Student: How does a nanobody grip a surface that mixes greasy side chains with charged ones? The target is YafO, an mRNA interferase toxin from Escherichia coli.

Target sequence: MRVFKTKLIRLQLTAEELDALTADFISYKRDGVLPDIFGRDALYDDSFTWPLIKFERVAHIHLANENNPFPPQLRQFSRTNDEAHLVYCQGAFDEQAWLLIAILKPEPHKLARDNNQMHKIGKMAEAFRMRF

Starting nanobody: EVQLVESGGGLVQPGGSLTLSCAASGFTFSYYMMAWYRQAPGKKRELVAAIGVSGATYYMDSVKGRFTISRDNAKNSVYLQMNSLRAEDTAVYYCARRDDTKPFKLSWGQGTLVTVSS

Structure prediction before any mutation:
């Protein structure tokens, strides 16, 4: 399993933070172990989703901070209050290839409606998925 | 149901040009990334070029600047313009698309042979 990272997420996180996030992501996708920081995981697929995000099957995982992890019954409430989203995609041709694209914060739902930003994210996913 | 039909292969001298075509049917063509792969004898099939839904393109390093992928959504077709052909470009070329409903499954055409030889 190979987990690639964009220049964008490398600028948003320290090397140590990105390594820890990558380890959690691998544990989640390979082994099915839900890390304490990970909440809801879904494709962007609502009526406001930018077309390129939808066509390139870009997804997001809701993140909690370490001091206030999401219990399962509160995940929906917490995802509406100052949470962060990990934006990612899987390869189009290699099921073991993954790309971590960006962290959307604060207000990830508002940021996901910024079509200019989501177009740039979609282009990163498209470029990765053409190769993998 | 999904059909991809490659054409335009043949024998060409080094430095020559060919245009490959792929006619697609059985799906909504404009929704899919399209690609050209090639396979030389005794080698693994490799990605040559791809074109995304947005029109963005990718090329393997050895063909960049010589090959051009394009698509015509009105004709449900993808093309590969190959210029400055070299002996190492000799291969069977395949048109491919991914299958959203069966992740990581590719649909392939039957291929078209390109031979670059004196």
């Amino acid at each position: 399993m190979r987990v690639f990272k964009t220049k964008l997420i490398r600028l948003q996180l320290t090397a140590e933070e990105l390594d820890a996030l990558t380890a959690d992501f691998i544990s989640y996708k390979r082994d099915g172990v839900l890390p304490d920081i990970f909440g809801r995981d879904a494709l962007y697929d609502d009526s406001f989703t930018w077309p390129l995000i939808k066509f390139e099957r870009v997804a997001h995982i809701h993140l909690a901070n370490e001091n206030n992890p999401f219990p399962p019954q509160l995940r929906q409430f917490s995802r509406t209050n100052d949470e962060a989203h990990l934006v990612y995609c899987q390869g189009a041709f290699d099921e073991q290839a993954w790309l971590l694209i960006a962290i959307l914060k604060p207000e990830p739902h508002k940021l996901a409606r910024d079509n200019n930003q989501m177009h740039k994210i979609g282009k990163m996913a498209e470029a990765f998925r053409m190769r993998f | 149901e999904v059909q991809l039909v490659e054409s335009g292969g043949g024998l060409v001298q080094p430095g020559g040009s060919l245009t490959l075509s792929c006619a697609a049917s059985g799906f909504t063509f404009s929704y899919y990334m399209m690609a050209w792969y090639r396979q030389a004898p005794g080698k693994k099939r490799e990605l040559v070029a791809a074109i995304g839904v947005s029109g963005a393109t990718y090329y393997m390093d050895s063909v960049k600047g010589r090959f051009t992928i394009s698509r015509d959504n009105a004709k449900n077709s993808v093309y590969l313009q190959m210029n400055s052909l070299r002996a190492e470009d000799t291969a069977v070329y395949y048109c491919a698309r991914r299958d959203d409903t069966k992740p990581f499954k590719l649909s392939w055409g039957q291929g078209t042979l390109v031979t670059v030889s004196s």

Tutor: It has to cover nonpolar groups while leaving charged ones with water or a hydrogen-bonding partner. The structures and binding outcomes here are computational estimates, and none has been measured. Numbering runs sequentially along each chain, not by an antibody scheme, and every change is in the binder.

Student: The first trial is p.Phe104Lys, in the CDR3 loop. What does the phenylalanine touch, and what happens?

Tutor: Its contacts are unknown, because the starting design has no reliable placement on YafO. The variant scores below the start, which remains the running best. It cannot be placed reliably either, so contacts offer no explanation.

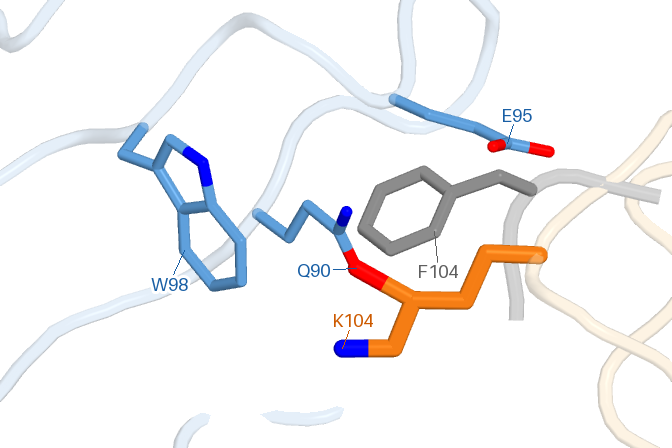
The p.Phe104Lys change near target Gln90, Glu95 and Trp98, with the old binder laid onto the new pose, the old side chain gray, the new one orange and target residues blue. Throughout, dashed lines are the polar contacts of just the one model drawn; the description keeps to bonds found in a majority of the models.

Student: What about p.Ala56Ser in CDR2 with p.Arg98Pro in CDR3, again with no known contacts beforehand?

Tutor: The pair comes out ahead in the prediction and becomes the running best. A defined interface appears: Ser56 hydrogen-bonds to target Lys123 and Glu126 and rests against Met130, while binder Pro98 meets target Phe93. A hydroxyl suits charged partners and a nonpolar ring suits an aromatic one, so either change could contribute.

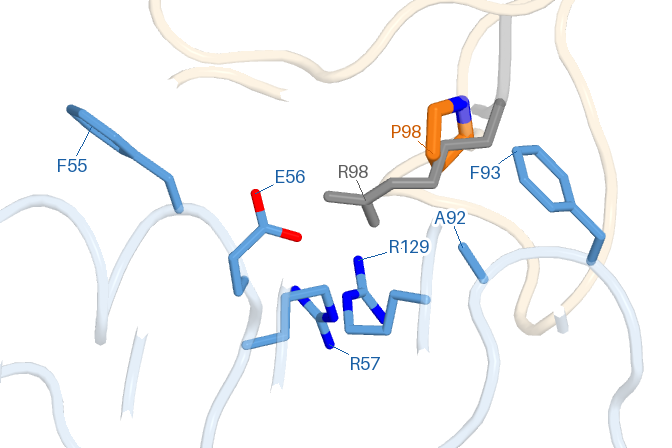
The p.Arg98Pro change, with target Phe55, Arg57, Ala92 and Phe93.

Student: Then come p.Pro98Leu and p.Phe104Lys. The proline touches target Phe93, and the binder's phenylalanine lies against target Gln90 and Glu95.

Tutor: Computed binding goes down sharply, and both changes are dropped. The binder loses its defined position. Leucine may loosen the loop, and lysine lacks a flat packing face, but their effects cannot be separated.

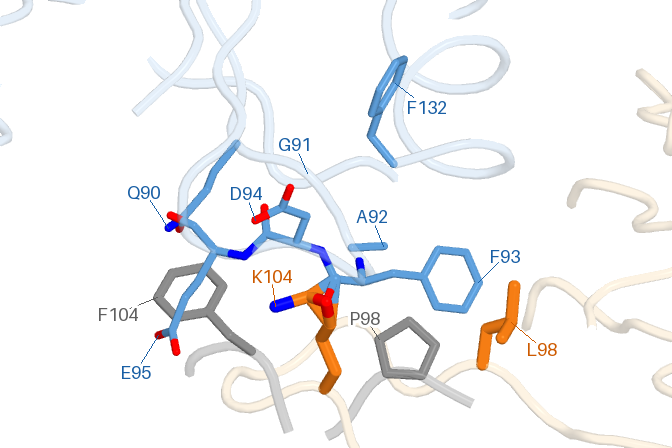
The p.Phe104Lys and p.Pro98Leu changes, with target Gln90 through Glu95 and Phe132.

Student: How do p.Tyr31Leu and p.Met33Asp in CDR1 fare with p.Ser56Leu? Tyr31 touches target Phe55, and Met33 covers target Ala92, Phe93, Arg129 and Met130. Ser56 bonds to target Lys123 and Glu126.

Tutor: They score far below the running best, with no trustworthy pose. Plausibly, aspartate puts a charge against nonpolar groups, or leucine at 56 sacrifices useful hydrogen bonds. No single change can be blamed.

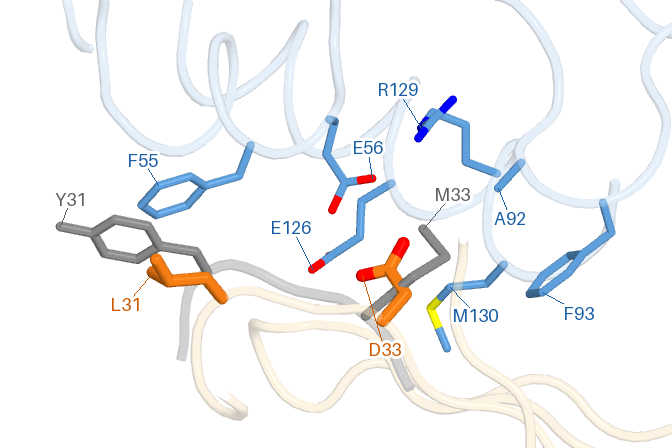
The p.Met33Asp and p.Tyr31Leu changes, with target Phe55, Phe93, Arg129 and Met130.

Student: And p.Met33Pro alone, replacing that same methionine over target Phe93 and Met130?

Tutor: It is predicted to diminish binding greatly, so methionine stays. No dependable complex emerges. Proline restricts the backbone and removes its amide hydrogen, which may distort this end of CDR1.

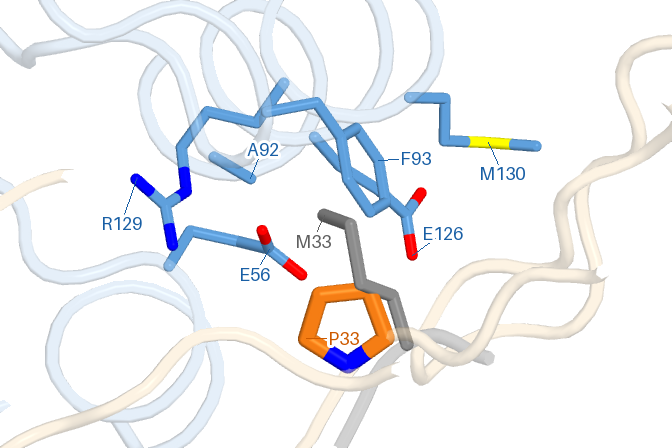
The p.Met33Pro change, with target Ala92, Phe93, Arg129 and Met130.

Student: Next are p.Ala35Trp, p.Thr57Tyr and p.Phe104His. Ala35 in CDR1 grazes target Phe93, Thr57 in CDR2 brushes target Met130, and Phe104 meets target Gln90 and Glu95.

Tutor: This set comes out far behind in the prediction and is discarded. Its placement is uncertain. Two large aromatic rings may crowd the interface, and histidine is more polar than phenylalanine, but any of the three could be responsible.

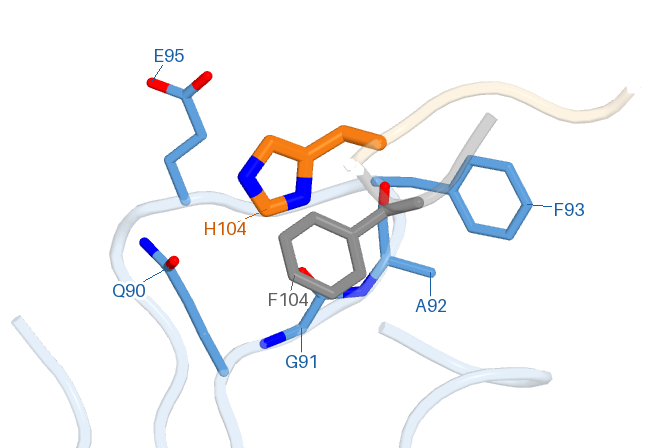
The p.Phe104His change near target Gln90, Phe93 and Glu95, with the old binder laid onto the new pose.

Student: What of p.Met33Asn with p.Pro98Leu? Both old residues touch target Phe93.

Tutor: Computed binding falls steeply, and the running best stands. The new pose is too doubtful to read contacts from. Altering two neighbours of that target ring, one to a polar amide, may spoil the fit around it.

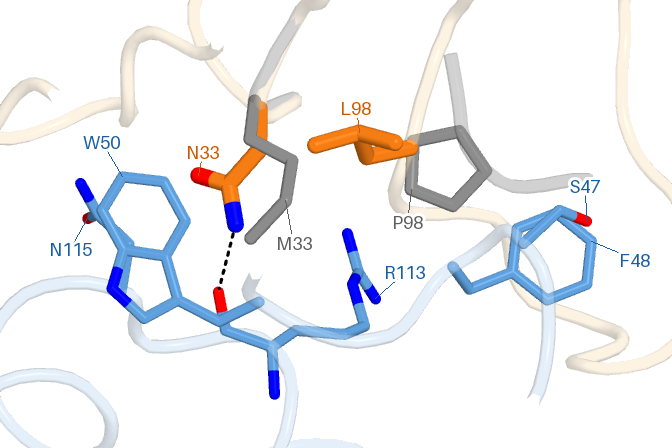
The p.Met33Asn and p.Pro98Leu changes, with target Ser47, Phe48, Trp50 and Arg113 and the old binder laid onto the new pose.

Student: In CDR2, Ser54 hydrogen-bonds to target Lys123 and Glu126, and its backbone also bonds to that glutamate. What does p.Ser54Thr do?

Tutor: It is predicted to boost binding and is carried forward. Thr54 keeps those bonds and adds packing against target Leu52, Lys123 and Glu126. Its extra methyl group probably fills space while the hydroxyl continues to serve the charged pair.

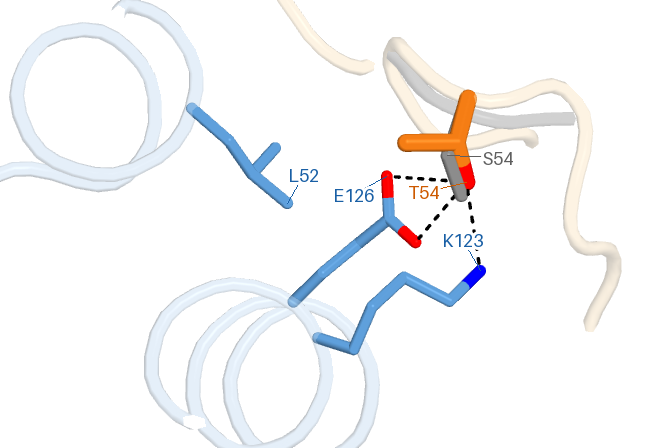
The p.Ser54Thr change, with target Leu52, Lys123 and Glu126.

Student: Now take p.Met33Val, p.Tyr58Asn and p.Pro103Arg, one in each loop. Met33 currently contacts target Phe93, Arg129 and Met130, Tyr58 leans on target Arg131, and Pro103 just reaches target Glu95.

Tutor: Computed binding goes up substantially, and all three join the running best. Val33 retains target Phe93 and Met130 but gives up Arg129. Asn58 still meets target Arg131, and Arg103 only skims target Glu95, so there is no salt bridge to credit. Compact valine may fit more neatly, but the contacts explain neither the size of the gain nor its source.

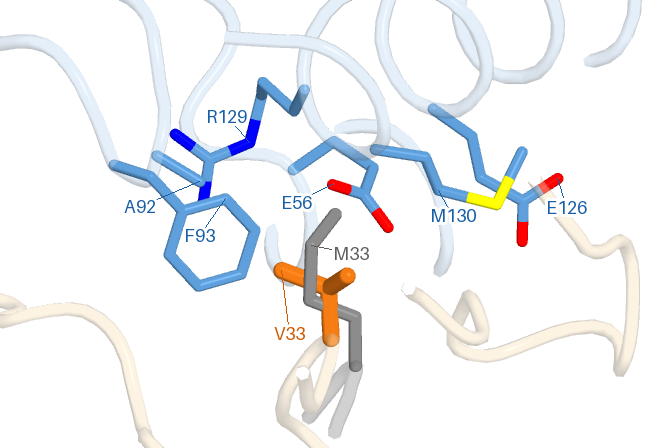
The p.Met33Val change, with target Phe93, Arg129 and Met130.

Student: What happens with p.Gly52Asn and p.Thr54Asn in CDR2? Gly52 lightly touches target Glu126 and Met130, while Thr54 bonds to target Lys123 and Glu126.

Tutor: The pair scores far below the running best and is not kept. The model finds no convincing arrangement. There may be no room for a side chain at 52, or an amide at 54 may not reproduce the hydroxyl's geometry.

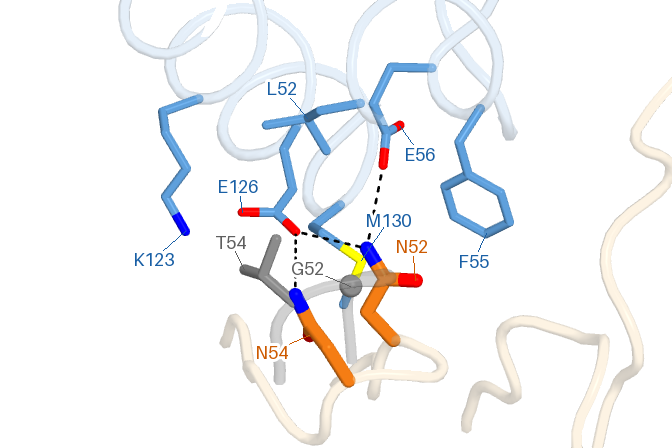
The p.Thr54Asn and p.Gly52Asn changes, with target Leu52, Lys123, Glu126 and Met130.

Student: Consider p.Met34Phe, p.Val53Lys and p.Phe104Arg. Met34 in CDR1 hardly reaches target Phe93. Val53 in CDR2 touches target Phe55 and bonds through its backbone to target Glu126. Phe104 now lies along target Gln90 through Glu95.

Tutor: Together they are predicted to diminish binding severely, and none is retained. No reliable contacts remain to inspect. Two nonpolar packing residues become long cations, a plausible cost, though the bulkier ring at 34 could also matter.

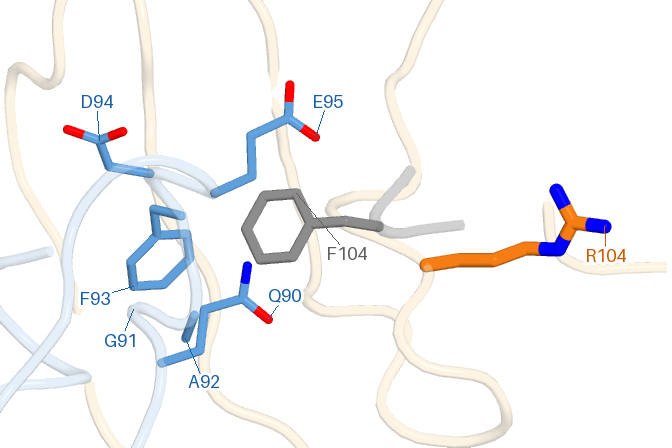
The p.Phe104Arg change, with target Gln90 through Glu95.

Student: Tyr31 rests against target Phe55. How does p.Tyr31Asn compare?

Tutor: It scores about level, so the running best keeps tyrosine. Asn31 still touches target Phe55, although packing is lost between binder Leu47 and target Arg131, and between binder Asp100 and target Arg57. An aromatic ring seems dispensable at 31.

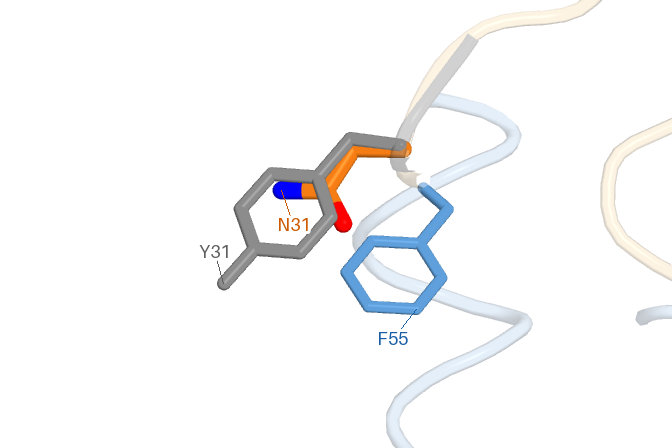
The p.Tyr31Asn change, with target Phe55.

Student: Ala35 now sits against target Phe93. What does p.Ala35Leu bring?

Tutor: Computed binding goes down a long way, and alanine stays. The binder no longer has a credible pose. Leucine is also nonpolar, so size is the likely problem, which fits the earlier trial containing tryptophan here.

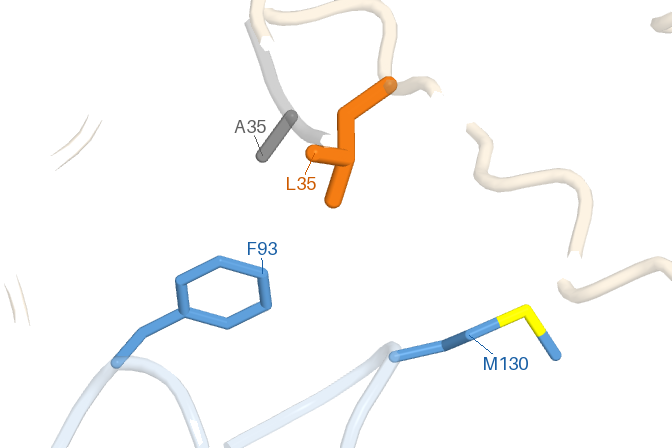
The p.Ala35Leu change, with target Phe93 and Met130.

Student: And p.Gly55Asn in CDR2, where the glycine only brushes target Glu126?

Tutor: Predicted binding is essentially unchanged, and glycine is retained. Asn55 makes the same marginal contact. Elsewhere, target Arg57 gains a hydrogen bond from binder Tyr32 and loses one to the backbone of binder Asp100. The new side chain probably points mostly into solvent.

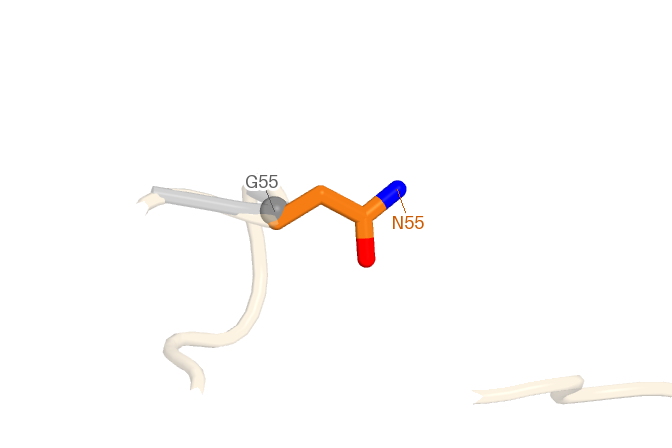
The p.Gly55Asn change, with no target residue close enough to be drawn.

Student: Leu106 in CDR3 contacts target Phe93. What about p.Leu106Ile?

Tutor: It comes out ahead in the prediction and becomes the running best. Ile106 touches the same ring, so the contacts give no clear reason. Branching closer to the backbone might improve the fit or steady the loop.

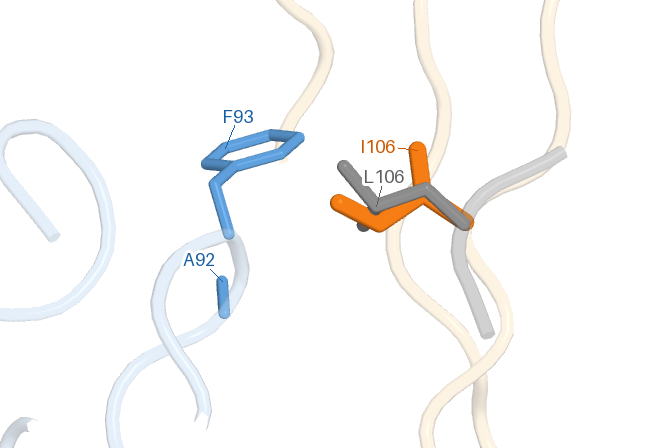
The p.Leu106Ile change, with target Ala92 and Phe93.

Student: On this new background, p.Tyr31Asn appears again, with the tyrosine still against target Phe55. What is the result?

Tutor: It roughly ties in the prediction and is not adopted. Asn31 keeps that contact, and binder Asn58 gains a hydrogen bond to the backbone of target Met130. An extra modelled bond need not mean a net gain.

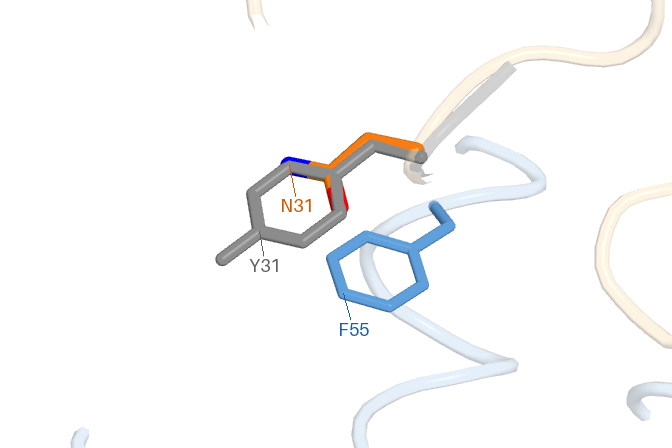
The p.Tyr31Asn change beside target Phe55.

Student: Met34 has no steady contact with the target at this stage. How does p.Met34Ile do?

Tutor: It scores slightly above the running best and is kept. Ile34 has no steady contact either, so any effect is probably indirect, through the nanobody's own packing. The bond from binder Asn58 to the backbone of target Met130 appears, but it also did in the previous trial without a gain.

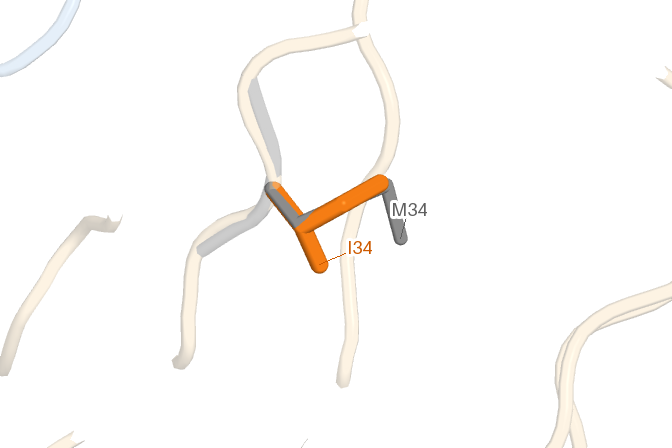
The p.Met34Ile change, with no target residue near enough to be drawn.

Student: Pro98 lies against target Ala92 and Phe93. What follows from p.Pro98Arg, which restores the starting residue?

Tutor: It comes out far behind in the prediction, so proline stays. The defined pose disappears even with binder Ser56 present, which isolates the importance of Pro98 in this design. Its compact, rigid ring probably shapes CDR3 against the target, consistent with both trials containing leucine here.

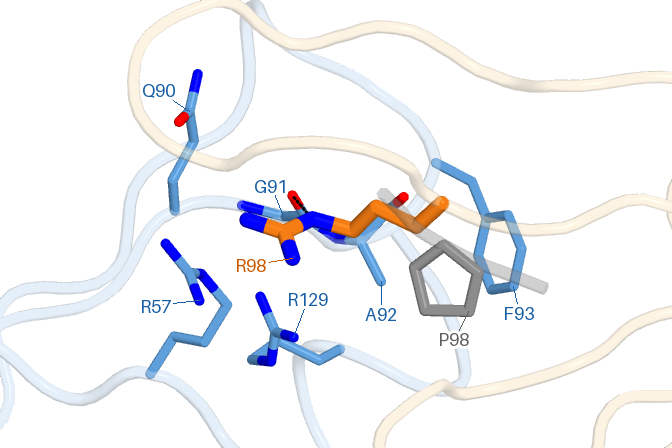
The p.Pro98Arg change, with target Arg57, Ala92, Phe93 and Arg129.

Student: What about p.Val53Pro with p.Thr54Gly? Val53 touches target Leu52 and Phe55, Thr54 engages target Leu52, Lys123 and Glu126, and both backbones bond to that glutamate.

Tutor: Computed binding goes down heavily, and neither is kept. A pose survives, with Pro53 against target Phe55 and Glu56, but proline cannot donate the backbone bond. Gly54 retains only its backbone bond to target Glu126. Binder Gly55 gains one there, while binder Asn58 loses its bond to target Met130. The lost packing and hydrogen bonds probably outweigh the additions, though each change's share is unknown.

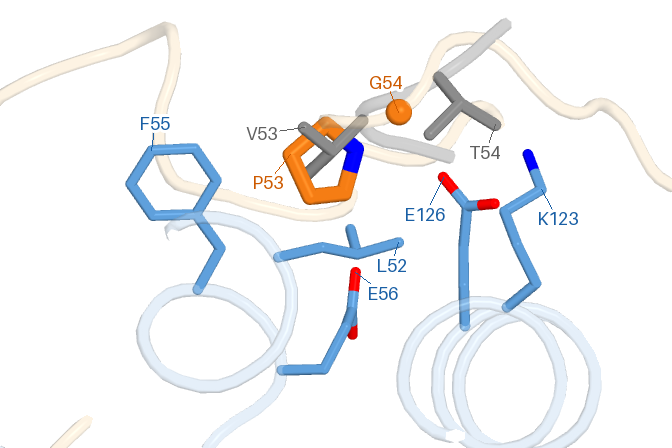
The p.Val53Pro and p.Thr54Gly changes, with target Leu52, Phe55, Glu56, Lys123 and Glu126.

Student: Which design is best overall?

Tutor: The one carrying p.Met33Val, p.Met34Ile, p.Ser54Thr, p.Ala56Ser, p.Tyr58Asn, p.Arg98Pro, p.Pro103Arg and p.Leu106Ile. It scores far above the start, and its interface is predicted with confidence.

Final sequence: EVQLVESGGGLVQPGGSLTLSCAASGFTFSYYVIAWYRQAPGKKRELVAAIGVTGSTNYMDSVKGRFTISRDNAKNSVYLQMNSLRAEDTAVYYCARPDDTKRFKISWGQGTLVTVSS

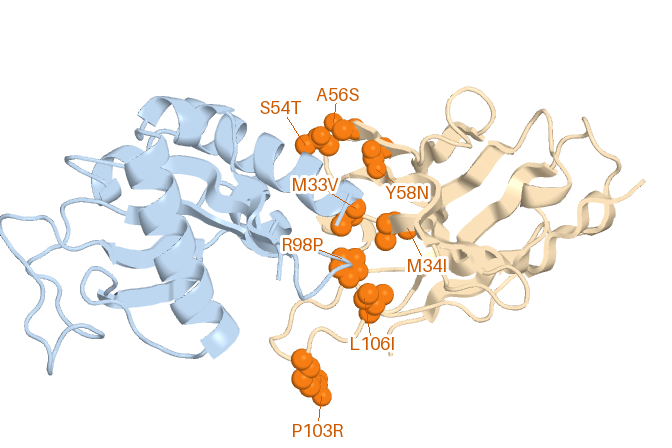
The whole final complex, with the target pale blue, the binder pale orange and side chains that differ from the start as orange spheres.

Student: So what does this target want from a binder?

Tutor: The predictions favor a snug, largely nonpolar enclosure for target Phe93, formed by binder Val33, Ala35, framework Tyr37, Pro98, Phe104 and Ile106. Single changes support a small residue at 35, proline at 98 and isoleucine at 106. An aromatic face at 104 appears to suit target Gln90 through Glu95, although that evidence, like the case for Val33, comes mostly from combined changes.

In CDR2, they favor small hydroxyl side chains beside the target's charges: Thr54 for target Lys123 and Glu126, and Ser56 for the same lysine. Binder Val53 covers target Leu52 and Phe55 while its backbone bonds to target Glu126. Binder Val33, Ala50, Ser56 and Asn58 gather around target Met130. Binder Leu47 and Asn58 meet target Arg131, and binder Asp100 meets target Arg57.

Binder positions 31 and 55 tolerate asparagine without predicted benefit. The predictions argue against bulk at 35, proline at 33 and arginine at 98. Less directly, they discourage charges at 33, 53 or 104, and giving up the hydroxyls and backbone bonds of CDR2.